Engineer: The target is SdhE, an FAD assembly factor from Alphaproteobacteria. The site is a mostly helical patch rich in arginine.

Target sequence: MALSKVAGEDISTRRRRLRYRAWHRGMREMDLILGPYVDEHIGTMEEPALDRLEVLMDELDADLLAWILGQEPAPADLDPQLIADLAAHCRERHRT

Starting nanobody: EVQLVESGGGLVQPGGSLTLSCAASGFTISNFIVAWYRQAPGKKRELVAGIDDDGYTNYMDSVKGRFTISRDNAKNSVYLQMNSLRAEDTAVYYCAAMDLSSDSLSPDYDYWGQGTLVTVSS

Structure prediction before any mutation:
């Protein structure tokens, strides 16, 4: 459990902060993968899902992109379903 | 009345420095993400730097290492320290703020300042 969370933080504040960070990572390709995914899903993420998203978002863009594109295996301590969801989301956007 | 007011713009030589200030009135900036945008004549407005409520910062590539964004919640203000200025930094600089306490998931900023002109010319 995330026992070190700031007391009184509202979940909507956390969602908006992580949404902002998702769109403003600095690498355009990662912004265009993570940003739209978060736009679609952040509103229904509860604290455990937000925890897993934040852990993943702490990684370097080049590493994240390689994992999402399947060029390298993701570290075992990241959420593998989140990586798979991002990869699927990325493929759907590119097909259209 | 709610306002963001930019100041600190001016004329500076290449290699020089300026500090831009963004002062909020009518609301408390501590629960806001604040960003600096700039727009040169004939160009699209572009994100320069941002800072969230937790102190996380982001920068566009061309300003990394030269510009520093900071916030001072006690003064209800955000600053952009601009060093090693170049002619390409010439633009009107805008401050924008996004309310994190809102239930809205809109990516749009809630408030924008009117801008401050920075001219880098020899």
């Amino acid at each position: 459990m995330a026992l070190s969370k700031v007391a009184g933080e509202d979940i909507s504040t956390r969602r908006r902060r992580l949404r902002y960070r998702a769109w403003h990572r600095g690498m355009r390709e990662m912004d265009l993968i993570l940003g739209p995914y978060v736009d679609e899903h952040i509103g229904t993420m509860e604290e455990p899902a937000l925890d897993r998203l934040e852990v993943l978002m702490d990684e370097l863009d080049a590493d994240l992109l390689a994992w999402i594109l399947g060029q390298e295996p993701a570290p075992a301590d990241l959420d593998p379903q989140l990586i798979a969801d991002l990869a699927a989301h990325c493929r759907e956007r590119h097909r259209t | 009345e709610v306002q963001l007011v930019e100041s600190g713009g001016g004329l500076v030589q290449p290699g020089g420095s300026l500090t831009l200030s963004c002062a909020a009135s009518g609301f408390t900036i501590s629960n806001f993400i604040v960003a600096w945008y700039r727009q040169a004549p004939g160009k699209k407005r572009e994100l320069v730097a941002g800072i969230d409520d937790d102190g996380y910062t982001n920068y566009m590539d061309s300003v990394k290492g030269r510009f520093t964004i900071s916030r001072d919640n006690a003064k209800n203000s955000v600053y952009l320290q601009m060093n090693s200025l170049r002619a390409e930094d010439t633009a009107v600089y805008y401050c924008a703020a996004m309310d994190l306490s809102s239930d809205s998931l809109s990516p749009d900023y809630d408030y924008w300042g009117q801008g401050t002109l920075v001219t880098v010319s020899s």

Analyst: The binder's CDR2 starts against target Arg17, Tyr20 and Arg21, and its CDR3 against target Thr13, Arg16 and Arg19. Every structure and outcome here is computed, with nothing measured in a lab. Each round is compared with the baseline, the best design so far.

Engineer: N58H changes a CDR2 asparagine that hydrogen-bonds to target Tyr20. What is the effect on binding?

Analyst: Predicted binding is unaltered, so Asn58 stays. Histidine keeps the bond and rests against target Tyr20 and His24, to no evident benefit.

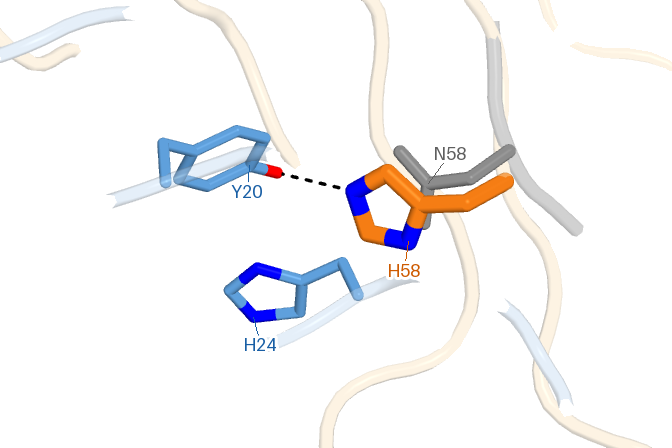
N58H beside target Tyr20 and His24, with the old side chain gray, the new one orange and target residues blue. These views use one predicted model apiece and draw its polar contacts as dashes; some don't hold up in repeat predictions, and the text doesn't count them.

Engineer: D54E lengthens a CDR2 acid that forms a salt bridge with target Arg21. How does affinity change?

Analyst: Predicted affinity rises, and D54E joins the baseline. Glutamate bridges both target Arg17 and Arg21 and takes over from binder Asp52 in packing against Arg17. Its extra methylene probably supplies the reach.

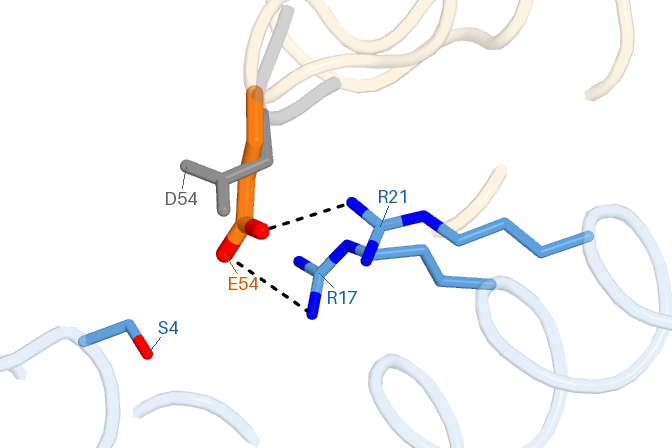
D54E with target Ser4, Arg17 and Arg21.

Engineer: In I33V+Y56W, the CDR1 isoleucine lies against target Tyr20 and the CDR2 tyrosine against target Arg21. Improvement or regression?

Analyst: A predicted improvement, and both carry forward. Val33 still meets target Tyr20, while Trp56 spans target Tyr20, Arg21 and His24. The broader ring may help, but this round cannot separate the substitutions.

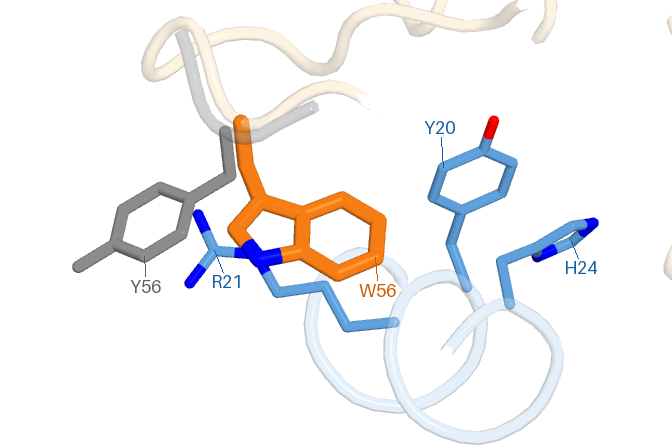
Y56W with target Tyr20, Arg21 and His24.

Engineer: Y109F removes the hydroxyl from a CDR3 tyrosine that grazes target Tyr20. How does binding respond?

Analyst: Modelled binding is unchanged, and Tyr109 stays. Phenylalanine makes equally faint contact, suggesting the hydroxyl contributes little.

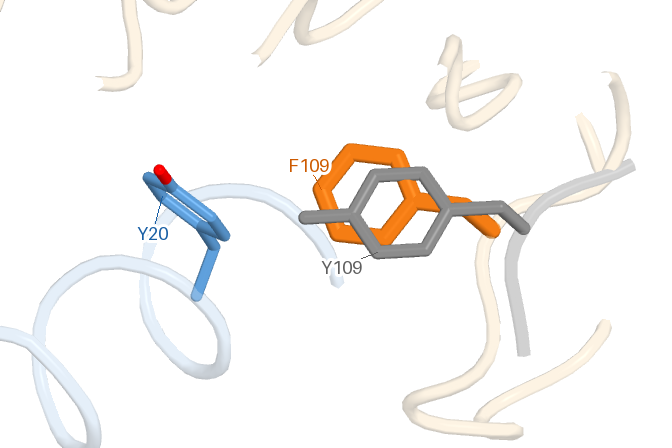
Y109F with target Tyr20.

Engineer: S102T alters a CDR3 serine in light contact with target Ser12 and Arg16. What happens to affinity?

Analyst: Predicted affinity holds steady, so Ser102 remains. Threonine hydrogen-bonds to target Arg16, but that may merely replace a bond to water.

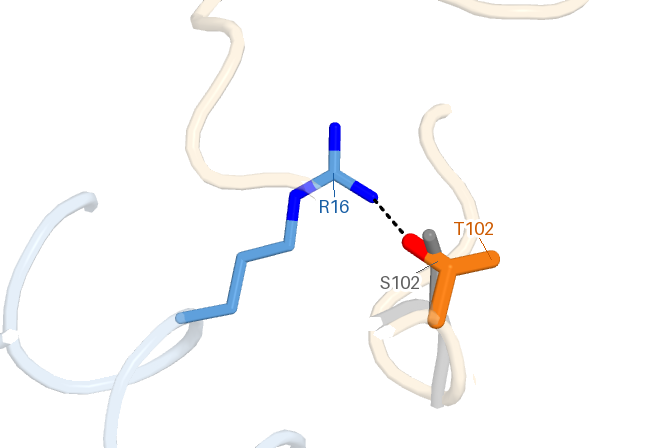
S102T with target Arg16.

Engineer: G50R+D53G changes CDR2, where Gly50 skims target Tyr20 and Asp53 pairs with target Arg17. Is it better or worse than the baseline?

Analyst: A large predicted regression, and the pair is dropped. No reliable binding arrangement emerges. Adding a bulky cation and removing an acid could each hurt against this positive surface.

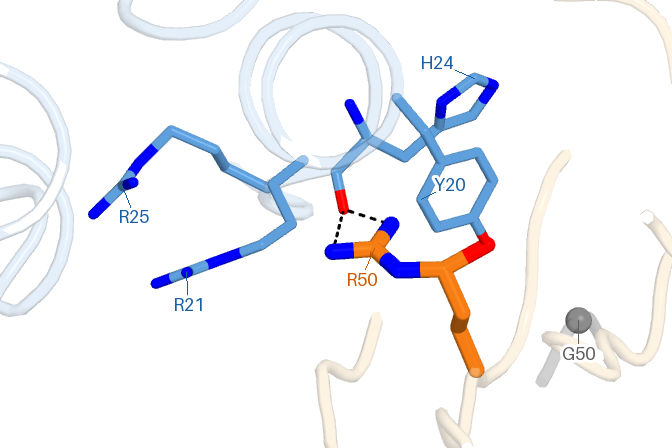
G50R with target Tyr20, Arg21, His24 and Arg25.

Engineer: D53R+L100N replaces that same acid along with CDR3 Leu100, which lies against target Arg16 and Arg17 and makes a backbone hydrogen bond to target Thr13. What is the effect?

Analyst: Predicted binding suffers badly, so neither is kept. The binder cannot be placed with confidence. Charge repulsion from target Arg17 and lost nonpolar packing are both plausible causes.

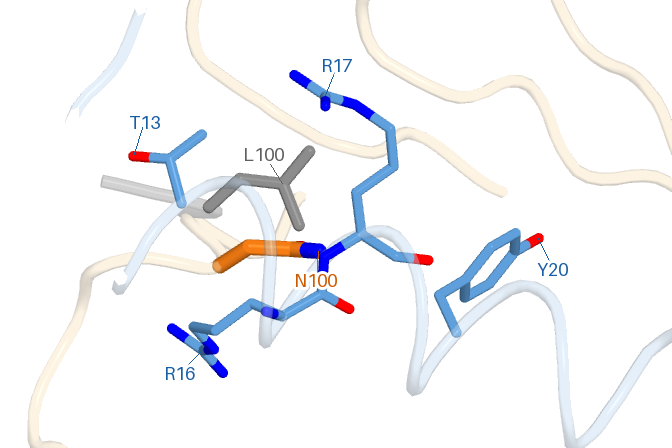
L100N laid onto the earlier design's pose, with target Thr13, Arg16, Arg17 and Tyr20.

Engineer: Take N58Y+D99Q. Binder Asn58 now touches target His24 as well as bonding to Tyr20, and the backbone of CDR3 Asp99 bonds to target Arg16. How does affinity move?

Analyst: Predicted affinity falls sharply, and the baseline stands. The complex is too uncertain to read contacts from. Tyrosine may be too bulky, or losing the aspartate may disturb CDR3.

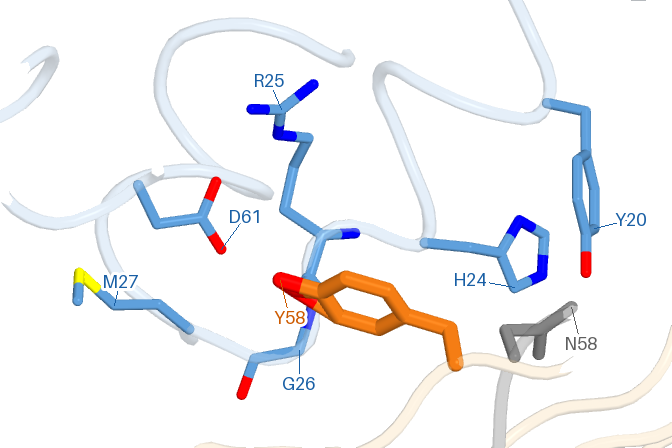
N58Y with nearby target residues, including Tyr20, His24 and Arg25.

Engineer: L105W enlarges a CDR3 leucine that now only brushes target Arg15, Arg16, Arg19, Ile42 and Gly43. Does it gain or lose ground?

Analyst: Neither; it is predicted to perform on par, and Leu105 stays. Tryptophan settles against target Arg15, Arg19 and Ile42, with a backbone bond to Arg19. Other CDR3 contacts to target Thr13 and Arg16 are lost or rearranged, perhaps cancelling the gain.

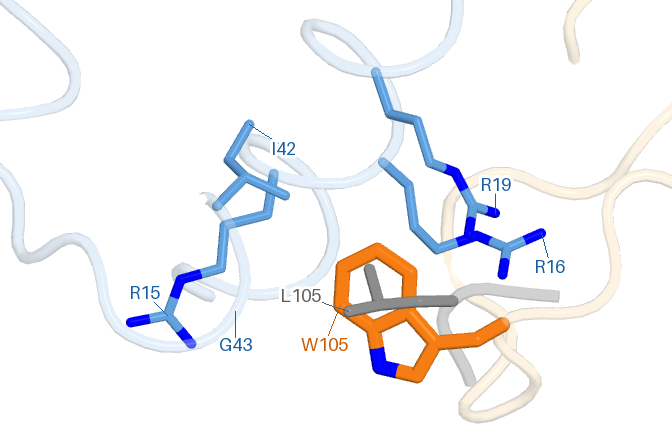
L105W with target Arg15, Arg16, Arg19, Ile42 and Gly43.

Engineer: L100Q+S101Y replaces the leucine lying on target Arg16 and Arg17, and a CDR3 serine that grazes target Ser12 and Thr13. How does binding fare?

Analyst: Modelled binding suffers greatly, and both are discarded. Gln100 hydrogen-bonds to target Thr13 and the Arg16 backbone, and Tyr101 leans on target Thr13. However, the leucine's packing disappears, as does that of binder Met98 on target Arg16. Polar bonds may be poor substitutes for covering the arginines' hydrocarbon stems, though the tyrosine could share the blame.

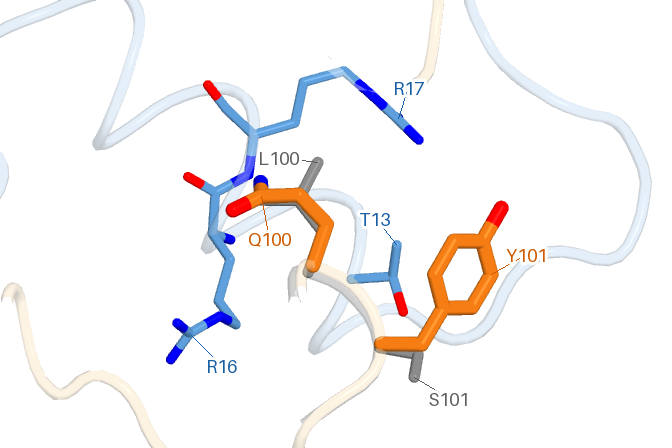
L100Q+S101Y with target Thr13, Arg16 and Arg17.

Engineer: S106M changes a CDR3 serine whose backbone bonds to target Arg16. What does affinity do?

Analyst: Predicted affinity stays level, so methionine is not adopted. The bond persists, and binder Met98 gains contact with target Tyr20. A backbone interaction probably depends little on the side chain.

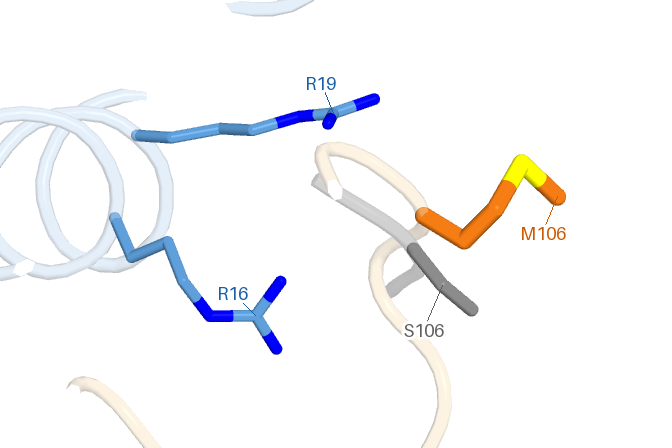
S106M with target Arg16 and Arg19.

Engineer: D52E+L105S alters a CDR2 acid paired with target Arg21 and the leucine sitting loosely near target Arg19. Improvement or regression?

Analyst: A large predicted regression, so neither carries forward. Glu52 bridges target Arg17 and Arg21, while Ser105 hardly reaches Arg19. The binder shifts and makes some new contacts, but its Glu54 loses packing on target Arg17 and its Trp56 on target Tyr20. That displacement may outweigh the added salt bridge.

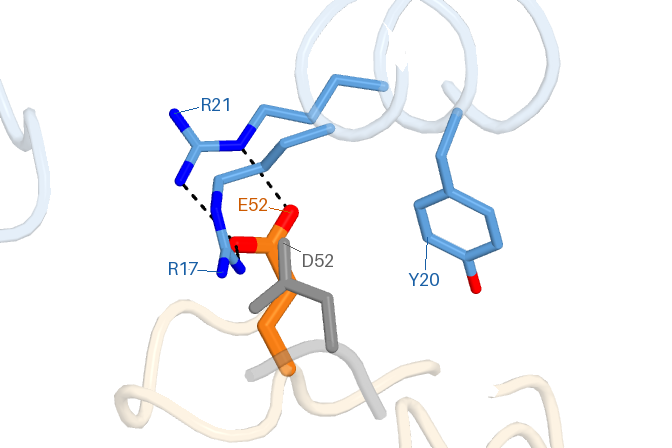
D52E with target Arg17, Tyr20 and Arg21.

Engineer: V33W+L100E changes the valine against target Tyr20 and the leucine against target Arg16 and Arg17. What is the effect on binding?

Analyst: Strongly unfavourable in the prediction, and the baseline holds. No dependable pose is found. Tryptophan may crowd target Tyr20, and glutamate, despite its complementary charge, may not replace leucine's packing.

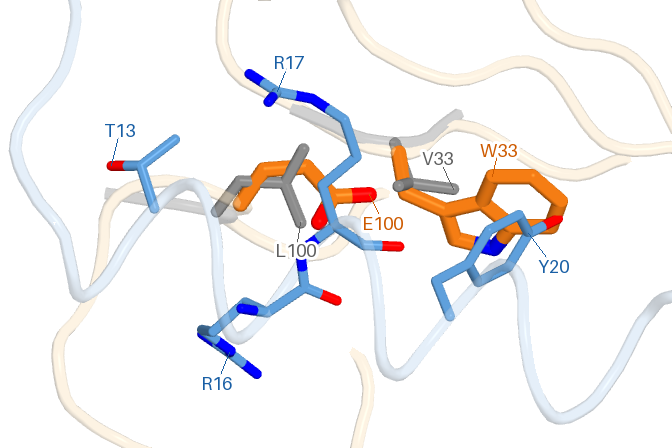
V33W+L100E laid onto the earlier design's pose, with target Thr13, Arg16, Arg17 and Tyr20.

Engineer: S106G+P107L replaces the serine with the backbone bond to target Arg16, and a CDR3 proline resting on target Arg19. How does affinity change?

Analyst: Predicted affinity rises, and both enter the baseline. Gly106 keeps the bond, and Leu107 covers target Arg19, Tyr20 and Trp23. Wider hydrophobic contact, a freer loop or both may be responsible, even though binder Asp53 now sits near the like-charged target Glu9.

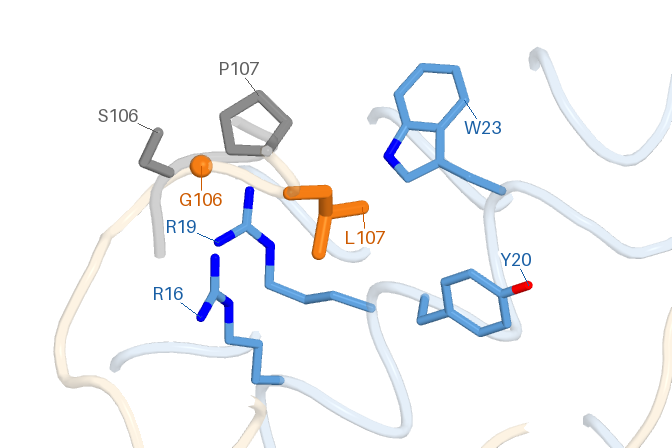
S106G+P107L with target Arg16, Arg19, Tyr20 and Trp23.

Engineer: E54D+W56Y restores two starting residues. Binder Glu54 bridges target Arg17 and Arg21 and touches Leu3, close to the target's own Glu9 and Glu54. Binder Trp56 covers target Tyr20, Arg21 and His24. Better or worse?

Analyst: A predicted regression, so the baseline is retained. Asp54 bridges only target Arg21. Tyr56 lies on that arginine and bonds to the backbone of target His24. Both smaller residues reach less of the site, which likely explains the loss.

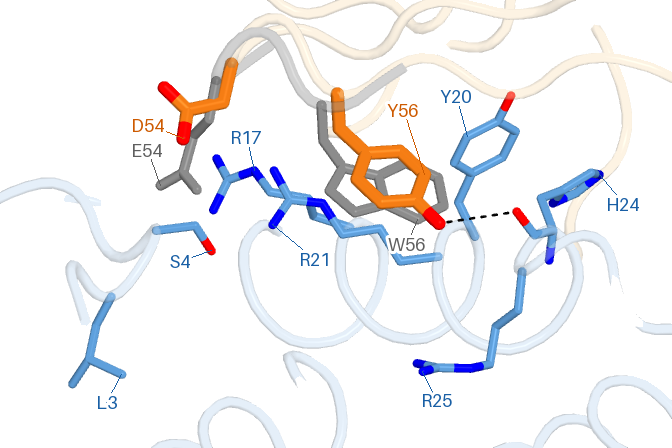
E54D+W56Y with nearby target residues, including Arg17, Tyr20, Arg21 and His24.

Engineer: And how does W56Y alone affect binding, given the tryptophan's contacts with target Tyr20, Arg21 and His24?

Analyst: Predicted binding suffers, and Trp56 stays. Tyrosine packs against only target Arg21. This isolates position 56 and suggests that the larger ring's coverage matters in itself.

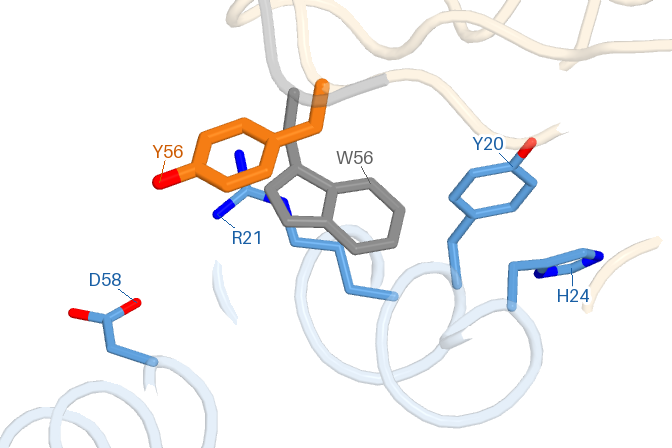
W56Y with target Tyr20, Arg21, His24 and Asp58.

Engineer: V34I+N58H changes a CDR1 valine with no lasting target contact, and the asparagine at target Tyr20 and His24. What happens to affinity?

Analyst: Predicted affinity holds steady, and neither is kept. Ile34 also makes no stable contact, and His58 reproduces the asparagine's interactions, so it seems an even exchange. Binder Met98 picks up target Tyr20 without apparent benefit.

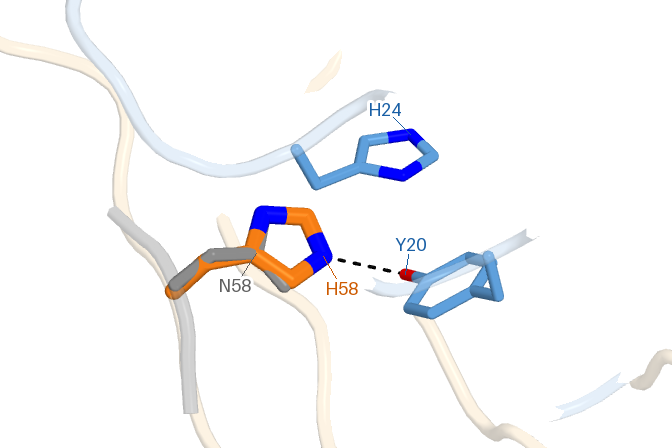
N58H with target Tyr20 and His24.

Engineer: D52A swaps the binder's Asp52, paired with target Arg21, for alanine. Improvement or regression?

Analyst: A large predicted regression, so Asp52 remains. Alanine has no consistent target contact, and binder Trp56 loses target His24, although framework Leu47 now touches it. This lone substitution points to the salt bridge as an anchor for CDR2.

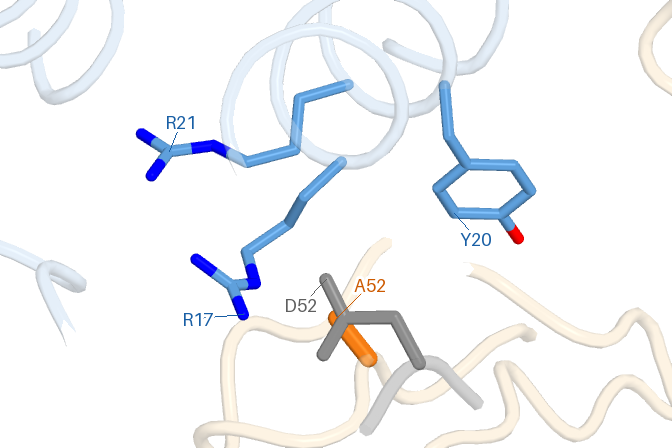
D52A with target Arg17, Tyr20 and Arg21.

Engineer: G50K+G106R replaces the glycine skimming target Tyr20 and the glycine whose backbone bonds to target Arg16. What is the effect?

Analyst: Modelled binding suffers, and the pair is dropped. Arg106 keeps the bond, and Lys50 presses against target Tyr20 and His24. Binder Asn58 loses its bond to Tyr20 and its packing on His24, bonding instead to the backbone of target Arg25. That disturbance or the added positive charge could be the cause.

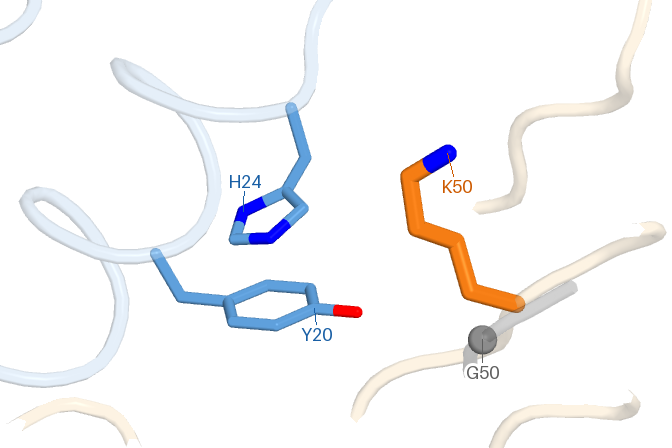
G50K with target Tyr20 and His24.

Engineer: Which design is best overall?

Analyst: I33V+D54E+Y56W+S106G+P107L. It is predicted to bind far better than the start, with moderate confidence in the modelled interface.

Its sequence: EVQLVESGGGLVQPGGSLTLSCAASGFTISNFVVAWYRQAPGKKRELVAGIDDEGWTNYMDSVKGRFTISRDNAKNSVYLQMNSLRAEDTAVYYCAAMDLSSDSLGLDYDYWGQGTLVTVSS

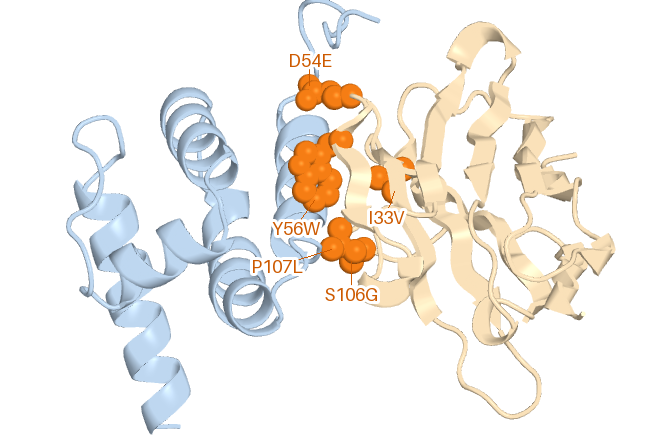
The whole final complex, with the target pale blue, the binder pale orange and side chains that differ from the start as orange spheres.

Engineer: What does this target want from a binder?

Analyst: The predictions favor CDR2 acids facing target Arg17 and Arg21: aspartate at 52, the longer glutamate at 54, and probably aspartate at 53. They also favor tryptophan at 56, across target Tyr20, Arg21 and His24. In CDR3 they lean toward leucine at 100 against target Arg16 and Arg17, and Gly106 with Leu107 reaching target Arg19, Tyr20 and Trp23, although that evidence comes from paired substitutions. CDR3 backbone bonds hold target Arg16 and Arg19, and binder position 58 accepts asparagine or histidine.

The predictions argue against removing Asp52. Less certainly, since these changes come in pairs, they disfavor lengthening it, adding positive charge at 50 or 53, making 100 polar, and putting a large aromatic at 33 or 58. Extra contacts at 102 or 105 bring no predicted gain, so a new contact is best judged together with whatever it displaces.